Nanobody variants against a bacterial HicB-like antitoxin

The target is a bacterial protein containing a HicB-like antitoxin domain.

Target sequence: MMDHQYHINVFWSKEDKVWIADVPDLKPCSAHGDTPGEAIAEVQVAIGLWLDFAREHGHPIPEARYRPAIYAA

Starting nanobody, numbered sequentially along the chain: ELQLVESGGGLVQAGGSLTVSCAASGRTGSPHVMAWSRQAPGKERELVAGITRGGFTLYADTVKGRFTISRDNAKNTLYLQMNSLKPEDTAMYYCAARARDNSLGGKSFLYWGQGTQVTVSG

Computed backbone of the complex, before any changes:
Amino acid sequence: MMDHQYHINVFWSKEDKVWIADVPDLKPCSAHGDTPGEAIAEVQVAIGLWLDFAREHGHPIPEARYRPAIYAA
Amino acid sequence: ELQLVESGGGLVQAGGSLTVSCAASGRTGSPHVMAWSRQAPGKERELVAGITRGGFTLYADTVKGRFTISRDNAKNTLYLQMNSLKPEDTAMYYCAARARDNSLGGKSFLYWGQGTQVTVSG
Repeated sequence: MMDHQYHINVFWSKEDKVWIADVPDLKPCSAHGDTPGEAIAEVQVAIGLWLDFAREHGHPIPEARYRPAIYAA
Repeated sequence: ELQLVESGGGLVQAGGSLTVSCAASGRTGSPHVMAWSRQAPGKERELVAGITRGGFTLYADTVKGRFTISRDNAKNTLYLQMNSLKPEDTAMYYCAARARDNSLGGKSFLYWGQGTQVTVSG
């Protein structure tokens, strides 16, 4: 079953004029929305689809390893 | 209750193209996730392509570069454009949907259509 403990980056894209949510531990896995909350909600759906495909095709489920670089400062 | 009806299947020669469609109807708005699965004779069903309401897509390696999944959220319709078809693509193609987030217990999709047959000869 899906694990929603993956790190999610959310940021404004000037080029696309939308909020982007990105999941570094799942490649590729991203979504967008008109608000940060919408982008997060949509990326959680994309995570679910990503995991469905991995399980169906026998691919390993990645661990949630991503750690923000804020602790490197 | 969400209902899914596929159409557009048929016989096509190897190397050809075909588009299958799936009309979704019922009380819900656009399903959060829609997908195409296929089952060839004597084989298990396999997930071929999936798409979220927001446009994120995934493909099985066997069809990547040849098939394109798309959806029209206003019409509640799912499409699969299949190019460079091979005899190995012969299967019953099923539309599947999840109206909300993932199900518990390992179920990926709750709603399934009856399927449309695609046969690739030559």

All structures here are predicted, and every binding outcome is computed from them rather than measured.

1. The edit is phenylalanine 56 to leucine in the binder's CDR2, where the ring rests against target Pro28, Cys29 and Ala46. Predicted binding is weaker than that of the starting nanobody, which remains the working design. The variant has no reliable pose, but leucine plausibly covers this patch less well than a broad, flat ring.

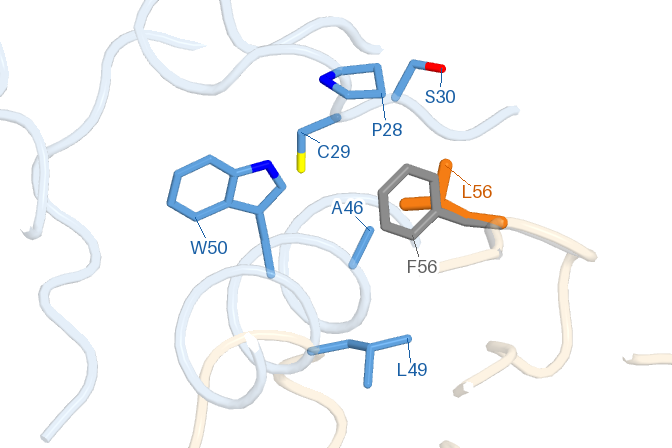
Phenylalanine 56 to leucine is overlaid on the earlier pose, with the old side chain gray, the new one orange and target residues, including Pro28, Cys29 and Ala46, blue. These views use one predicted model apiece and draw its polar contacts as dashes; the text follows the consensus of the predictions, so the two can differ.

2. This variant combines glycine 50 to lysine in CDR2 with arginine 98 to tyrosine and leucine 104 to isoleucine in CDR3. Gly50 grazes target Leu49 and Phe53, Arg98 forms a salt bridge with target Asp52, and Leu104 has no steady contact. The edits weaken predicted affinity and are dropped. Placement is uncertain; losing the salt bridge or burying lysine against nonpolar residues could be responsible.

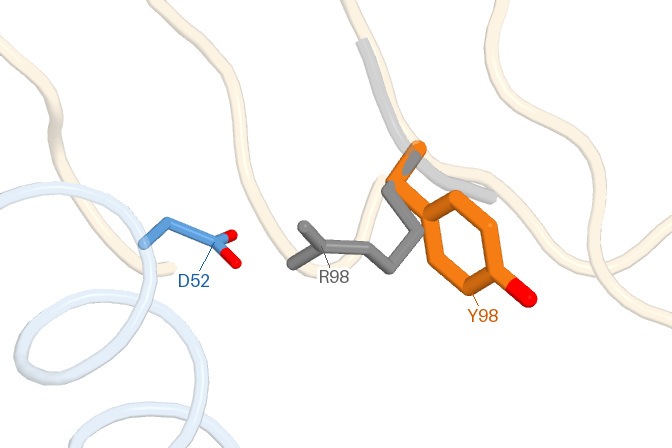
Arginine 98 to tyrosine is overlaid on the earlier pose beside target Asp52.

3. Phenylalanine 56 to asparagine replaces the ring lying on target Pro28, Cys29 and Ala46. Relative to the working design, this makes a poorer predicted binder, so phenylalanine stays. No dependable pose emerges, though a small polar amide seems ill suited to this largely nonpolar patch.

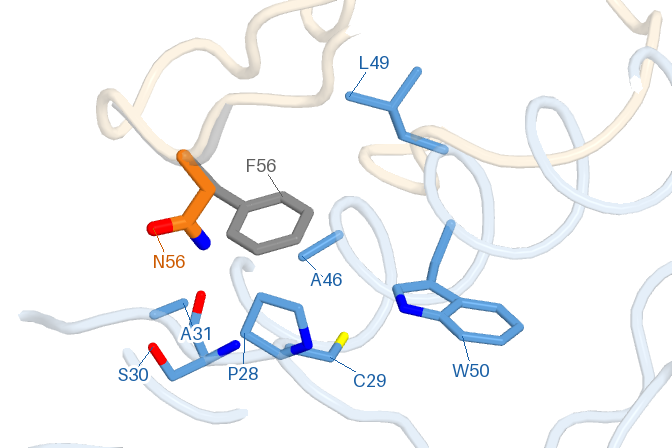
Phenylalanine 56 to asparagine is overlaid on the earlier pose near target Pro28, Cys29 and Ala46.

4. Alanine 99 to valine alters a CDR3 residue with no steady target contact. The variant is predicted to engage the target more tightly and becomes the working design. Valine makes no steady contact either, so the contacts do not explain the gain; its branched side chain might help shape the loop.

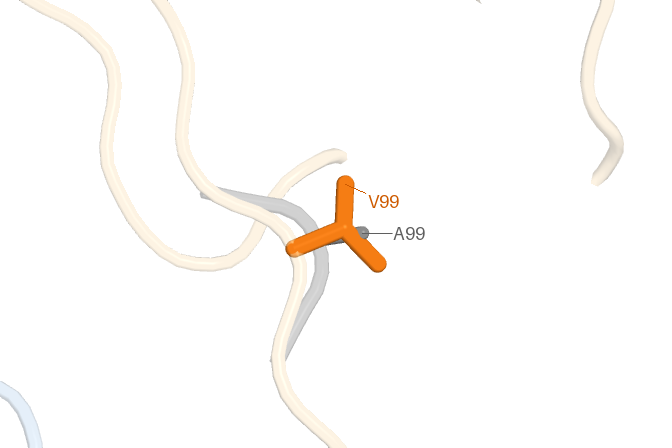
Alanine 99 to valine is shown with no target residue close enough to draw.

5. Glycine 106 to aspartate changes a CDR3 residue that brushes target Gly48, Asp52 and Arg55. Modelled binding is weaker than that of the working design, and glycine stays. Asp106 finds no lasting partner, and binder Thr52 loses its packing against target Leu49. Repulsion from target Asp52 or reduced backbone freedom may contribute.

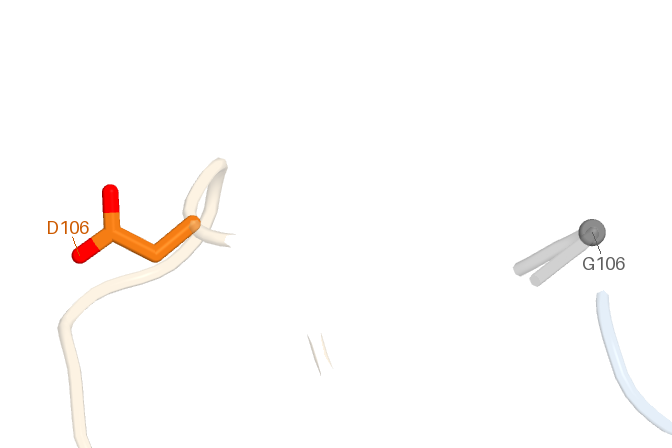
Glycine 106 to aspartate is shown with the old binder overlaid on the new pose and no target residue near enough to draw.

6. Glycine 54 to tyrosine and phenylalanine 56 to tyrosine in CDR2 accompany arginine 98 to lysine. Gly54 skims target His32 and Glu42, Phe56 covers target Pro28, Cys29, Ala46 and Leu49, and Arg98 pairs with target Asp52. Together the edits greatly weaken predicted affinity, and none is kept. Without a reliable pose, crowding in CDR2 cannot be distinguished from a disturbed salt bridge.

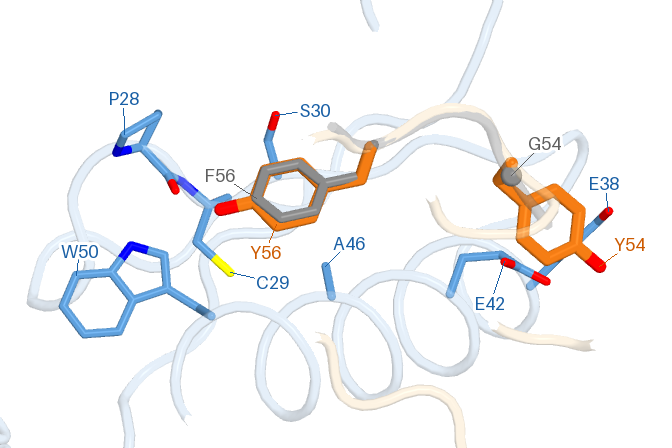
Glycine 54 to tyrosine and phenylalanine 56 to tyrosine are overlaid on the earlier pose near target Pro28, Glu42 and Ala46.

7. Leucine 58 to tyrosine in CDR2 joins serine 103 to leucine and glycine 105 to histidine in CDR3. Leu58 nestles among target Pro28, Leu49, Trp50 and Phe53, Ser103 has no steady contact, and Gly105 grazes target Gly48 and Arg55. Relative to the working design, the variant is a far poorer predicted binder and is set aside. Its placement is unresolved. Every edit adds bulk, so crowding is plausible, but no single cause can be assigned.

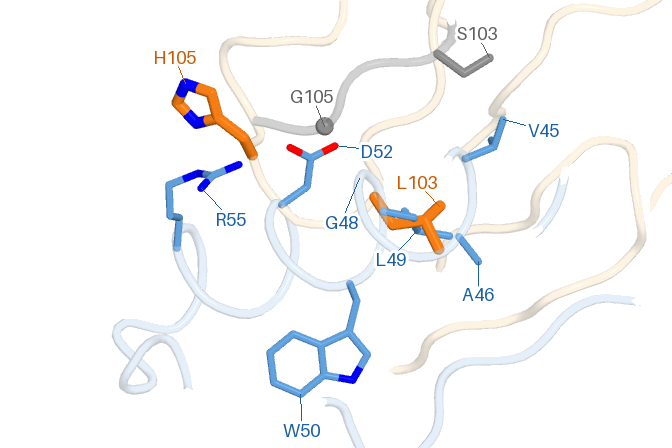
Serine 103 to leucine and glycine 105 to histidine are overlaid on the earlier pose near target Gly48, Asp52 and Arg55.

8. Glycine 50 to tryptophan changes a residue in light contact with target Leu49 and Phe53. This binder is expected to engage the target far less tightly than the working design, which keeps glycine. No clear pose results. There is probably too little room against the target helix for a large side chain, consistent with the earlier variant containing lysine here.

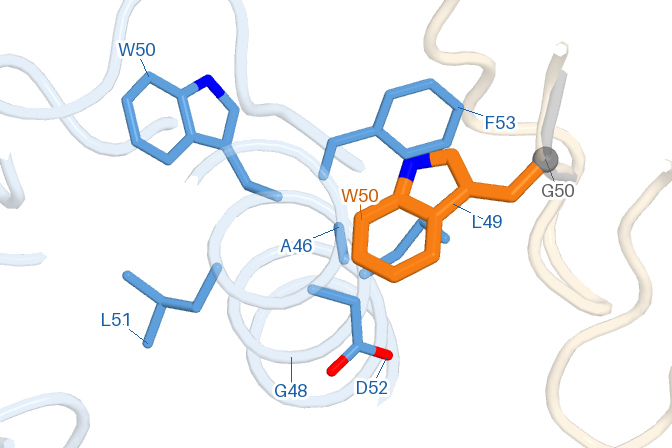
Glycine 50 to tryptophan is overlaid on the earlier pose near target Leu49 and Phe53.

9. Glycine 105 to tyrosine adds a ring where the binder skims target Gly48 and Arg55. Computed binding is far weaker than that of the working design, and the edit is dropped. New contacts cannot be assigned. Glycines facing each other let two backbones approach closely, and a ring may prevent that approach.

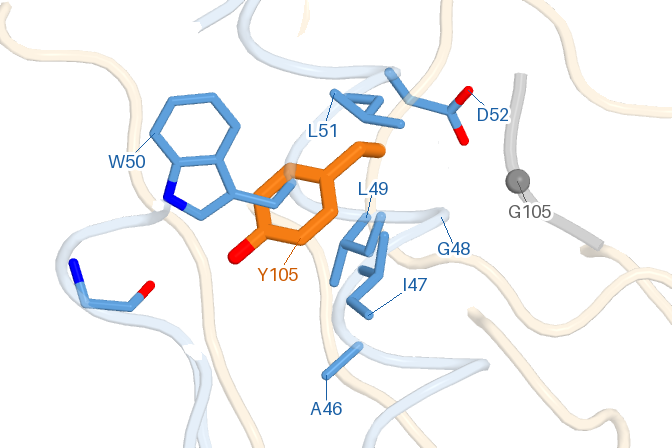
Glycine 105 to tyrosine is overlaid on the earlier pose near target Gly48, Leu51 and Asp52.

10. Threonine 52 to glutamate alters a CDR2 residue seated against target Val45, Ala46 and Leu49. The edit sharply lowers predicted affinity and is not retained. Although the pose is uncertain, a longer, charged side chain would probably have to shed water on this nonpolar surface with little in return.

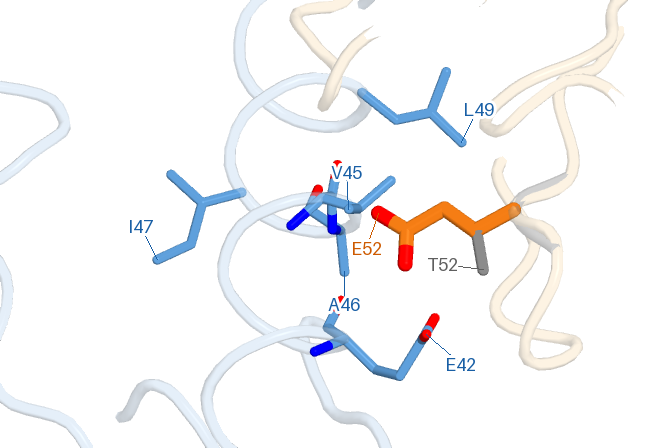
Threonine 52 to glutamate is overlaid on the earlier pose near target Val45, Ala46 and Leu49.

11. Arginine 53 to glycine removes the CDR2 side chain that forms a salt bridge with target Glu42. Relative to the working design, this makes a roughly equivalent predicted binder, and arginine stays. Gly53 has no steady contact, and binder Thr52 no longer packs against target Leu49. The bridge appears to add little, perhaps because water competes for both charges.

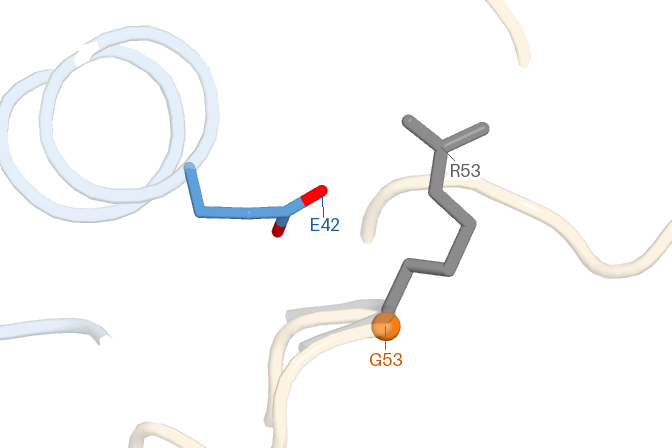
Arginine 53 to glycine is shown beside target Glu42.

12. Threonine 52 to tyrosine puts an aromatic residue at the contact with target Val45, Ala46 and Leu49. The variant is predicted to bind far less tightly than the working design and is discarded. It has no trustworthy pose. Taken with glutamate, the result suggests a space that fits only a compact side chain.

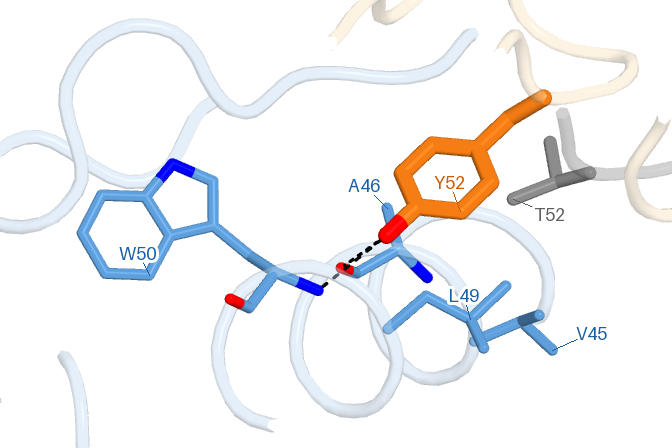
Threonine 52 to tyrosine is shown with target Val45, Ala46, Leu49 and Trp50.

13. Phenylalanine 56 to aspartate exchanges the ring on target Pro28, Cys29, Ala46 and Leu49 for a short acid. Predicted binding is far weaker than that of the working design, so the ring stays. The new contacts are uncertain, but aspartate likely sacrifices packing, as leucine and asparagine would, while also bringing charge to a nonpolar patch.

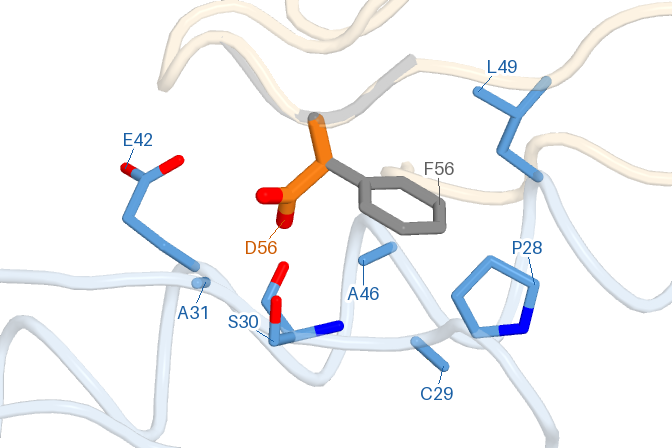
Phenylalanine 56 to aspartate is overlaid on the earlier pose near target Pro28, Cys29, Ala46 and Leu49.

14. Glycine 105 to serine adds a small polar side chain at the glancing contact with target Gly48 and Arg55. The edit weakens modelled affinity and is left out. No pose is well defined. Since serine and tyrosine both lose ground, the loop may need glycine's minimal size or its unusual backbone angles.

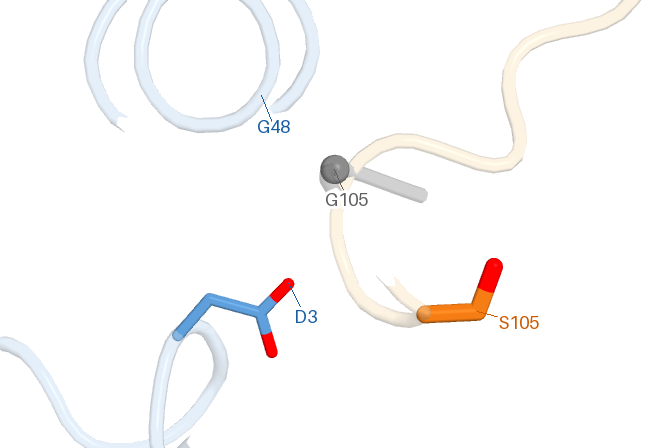
Glycine 105 to serine is overlaid on the earlier pose near target Asp3 and Gly48.

15. Tyrosine 59 to glutamine changes a CDR2 residue that just reaches target Phe53. Relative to the working design, the variant is a comparable predicted binder, and tyrosine is retained. Glutamine makes the same light contact, suggesting that this peripheral position does not depend on a ring.

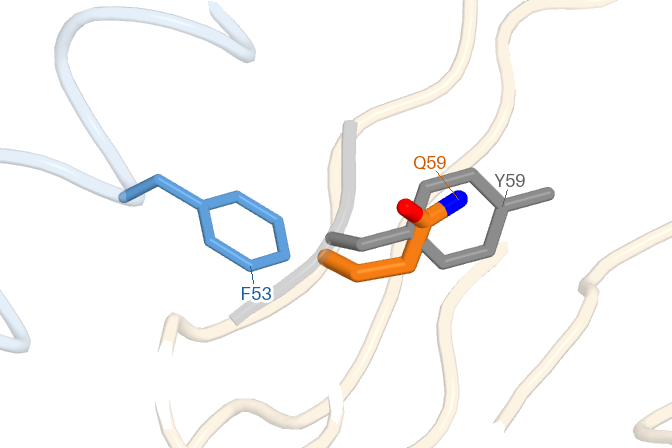
Tyrosine 59 to glutamine is shown beside target Phe53.

16. Histidine 32 to proline alters the binder's CDR1, where histidine lightly touches target Val45. The variant is expected to engage the target more tightly and becomes the working design, carrying Val99 with it. Pro32 packs against that valine. Its compact nonpolar ring probably suits this partner and may also stiffen the loop.

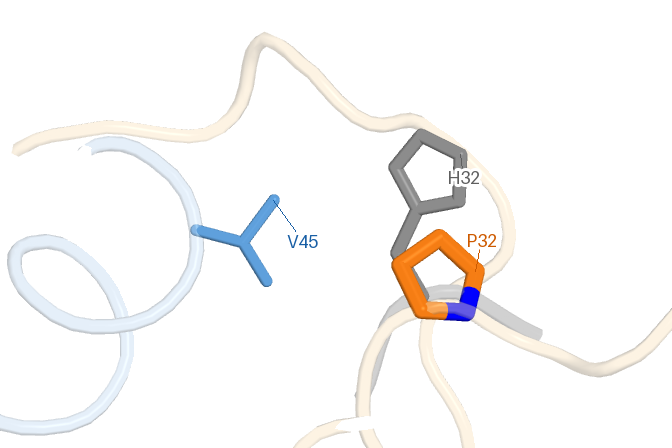
Binder histidine 32 to proline is shown beside target Val45.

17. This variant combines glycine 54 to isoleucine, phenylalanine 56 to tyrosine and, in CDR3, aspartate 101 to isoleucine. Gly54 brushes target His32 and Glu42, Phe56 covers the patch around target Pro28 and Ala46, and Asp101 rests on target Val45. Computed binding is far weaker than that of the working design, and the edits are dropped. The pose is unresolved. As in variant 6, bulk at position 54 accompanies Tyr56, so both are suspect, but neither is isolated.

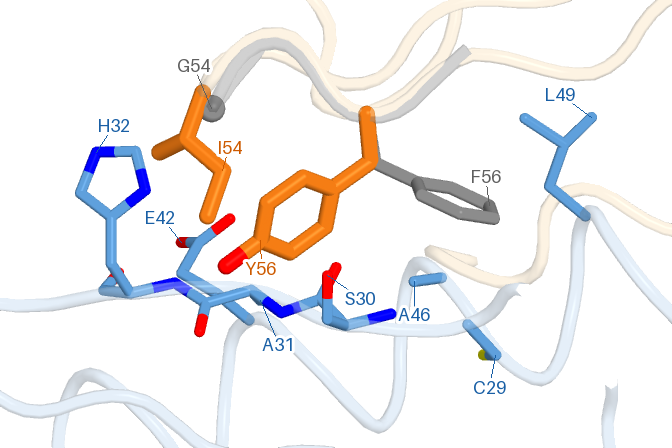
Glycine 54 to isoleucine and phenylalanine 56 to tyrosine are overlaid on the earlier pose near target Cys29, His32 and Glu42.

18. Threonine 57 to alanine in CDR2 joins leucine 104 to tyrosine and leucine 110 to aspartate in CDR3. Only Leu104 has a steady contact, with target Met2. The edits improve predicted affinity, and all enter the working design. Tyr104 lies against target Met2, His4, Gln44 and Ile47, while Ala57 and Asp110 have no steady target partner. A ring with a polar tip plausibly suits this mixed surface, although the gain belongs to the edits together.

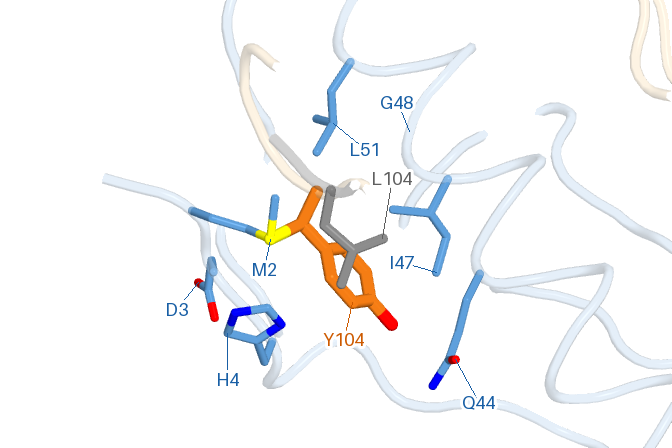
Leucine 104 to tyrosine is shown with target Met2, His4, Gln44 and Ile47.

19. Valine 33 to methionine in CDR1 accompanies leucine 58 to glycine and tyrosine 104 to arginine. Val33 grazes target Val45 and Leu49, Leu58 sits among target Pro28, Leu49, Trp50 and Phe53, and Tyr104 covers the patch around target Met2 and Ile47. Relative to the working design, this is a far poorer predicted binder and is not kept. Met33 packs against target Val45 and Leu49, Gly58 only skims target Leu49 and Phe53, and Arg104 makes a backbone hydrogen bond with target Arg55. Binder Gly54 and Asp61 gain hydrogen bonds to target Glu42 and His59, respectively, and binder Ser103 meets target Ile47. Meanwhile, binder Leu47 loses its backbone hydrogen bond to target His57, and binder Arg53 its packing against target Glu42. The new contacts probably cannot repay the packing lost at positions 58 and 104.

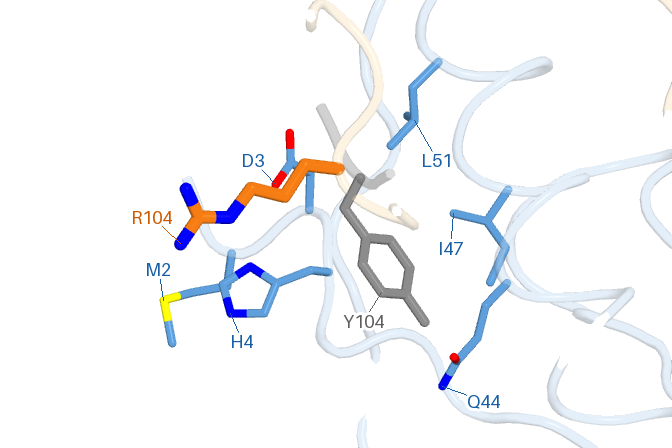
Tyrosine 104 to arginine is shown with target Met2, His4, Gln44 and Ile47.

The best design overall is variant 18, which differs from the start by Pro32, Ala57, Val99, Tyr104 and Asp110. Its predicted binding is far stronger than that of the starting nanobody, and its interface is modelled with moderate confidence.

Final sequence: ELQLVESGGGLVQAGGSLTVSCAASGRTGSPPVMAWSRQAPGKERELVAGITRGGFALYADTVKGRFTISRDNAKNTLYLQMNSLKPEDTAMYYCAARVRDNSYGGKSFDYWGQGTQVTVSG

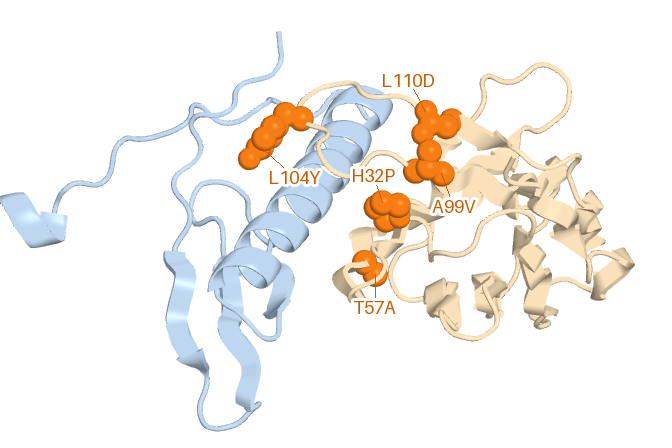
The final complex is shown with the target pale blue, the binder pale orange and the side chains that differ from the start as orange spheres.

The predictions favor a binder that covers the nonpolar face of the target helix, from Val45 to Phe53, together with the neighboring Pro28 and Cys29. On the binder, this calls for an aromatic Phe56, a compact Thr52 and probably an aliphatic Leu58, with Pro32 against target Val45. Framework Leu47 extends the interface through packing and a backbone hydrogen bond to target His57. Binder Tyr104, favored as part of a combination, reaches the target's amino terminus, while Val99 seems to help indirectly.

Among the polar contacts, binder Ser103 makes a backbone hydrogen bond with target Gly48, and binder Arg98 pairs with target Asp52, though neither is edited alone. The salt bridge from binder Arg53 and the ring of binder Tyr59 appear dispensable.

The predictions disfavor smaller or polar replacements for binder Phe56, long or bulky residues at position 52, and the side chains tried in place of Gly50, Gly105, Gly106 and possibly Gly54. Although these glycines touch the target only lightly, the predictions favor keeping them, probably because they let the binder lie close to the helix.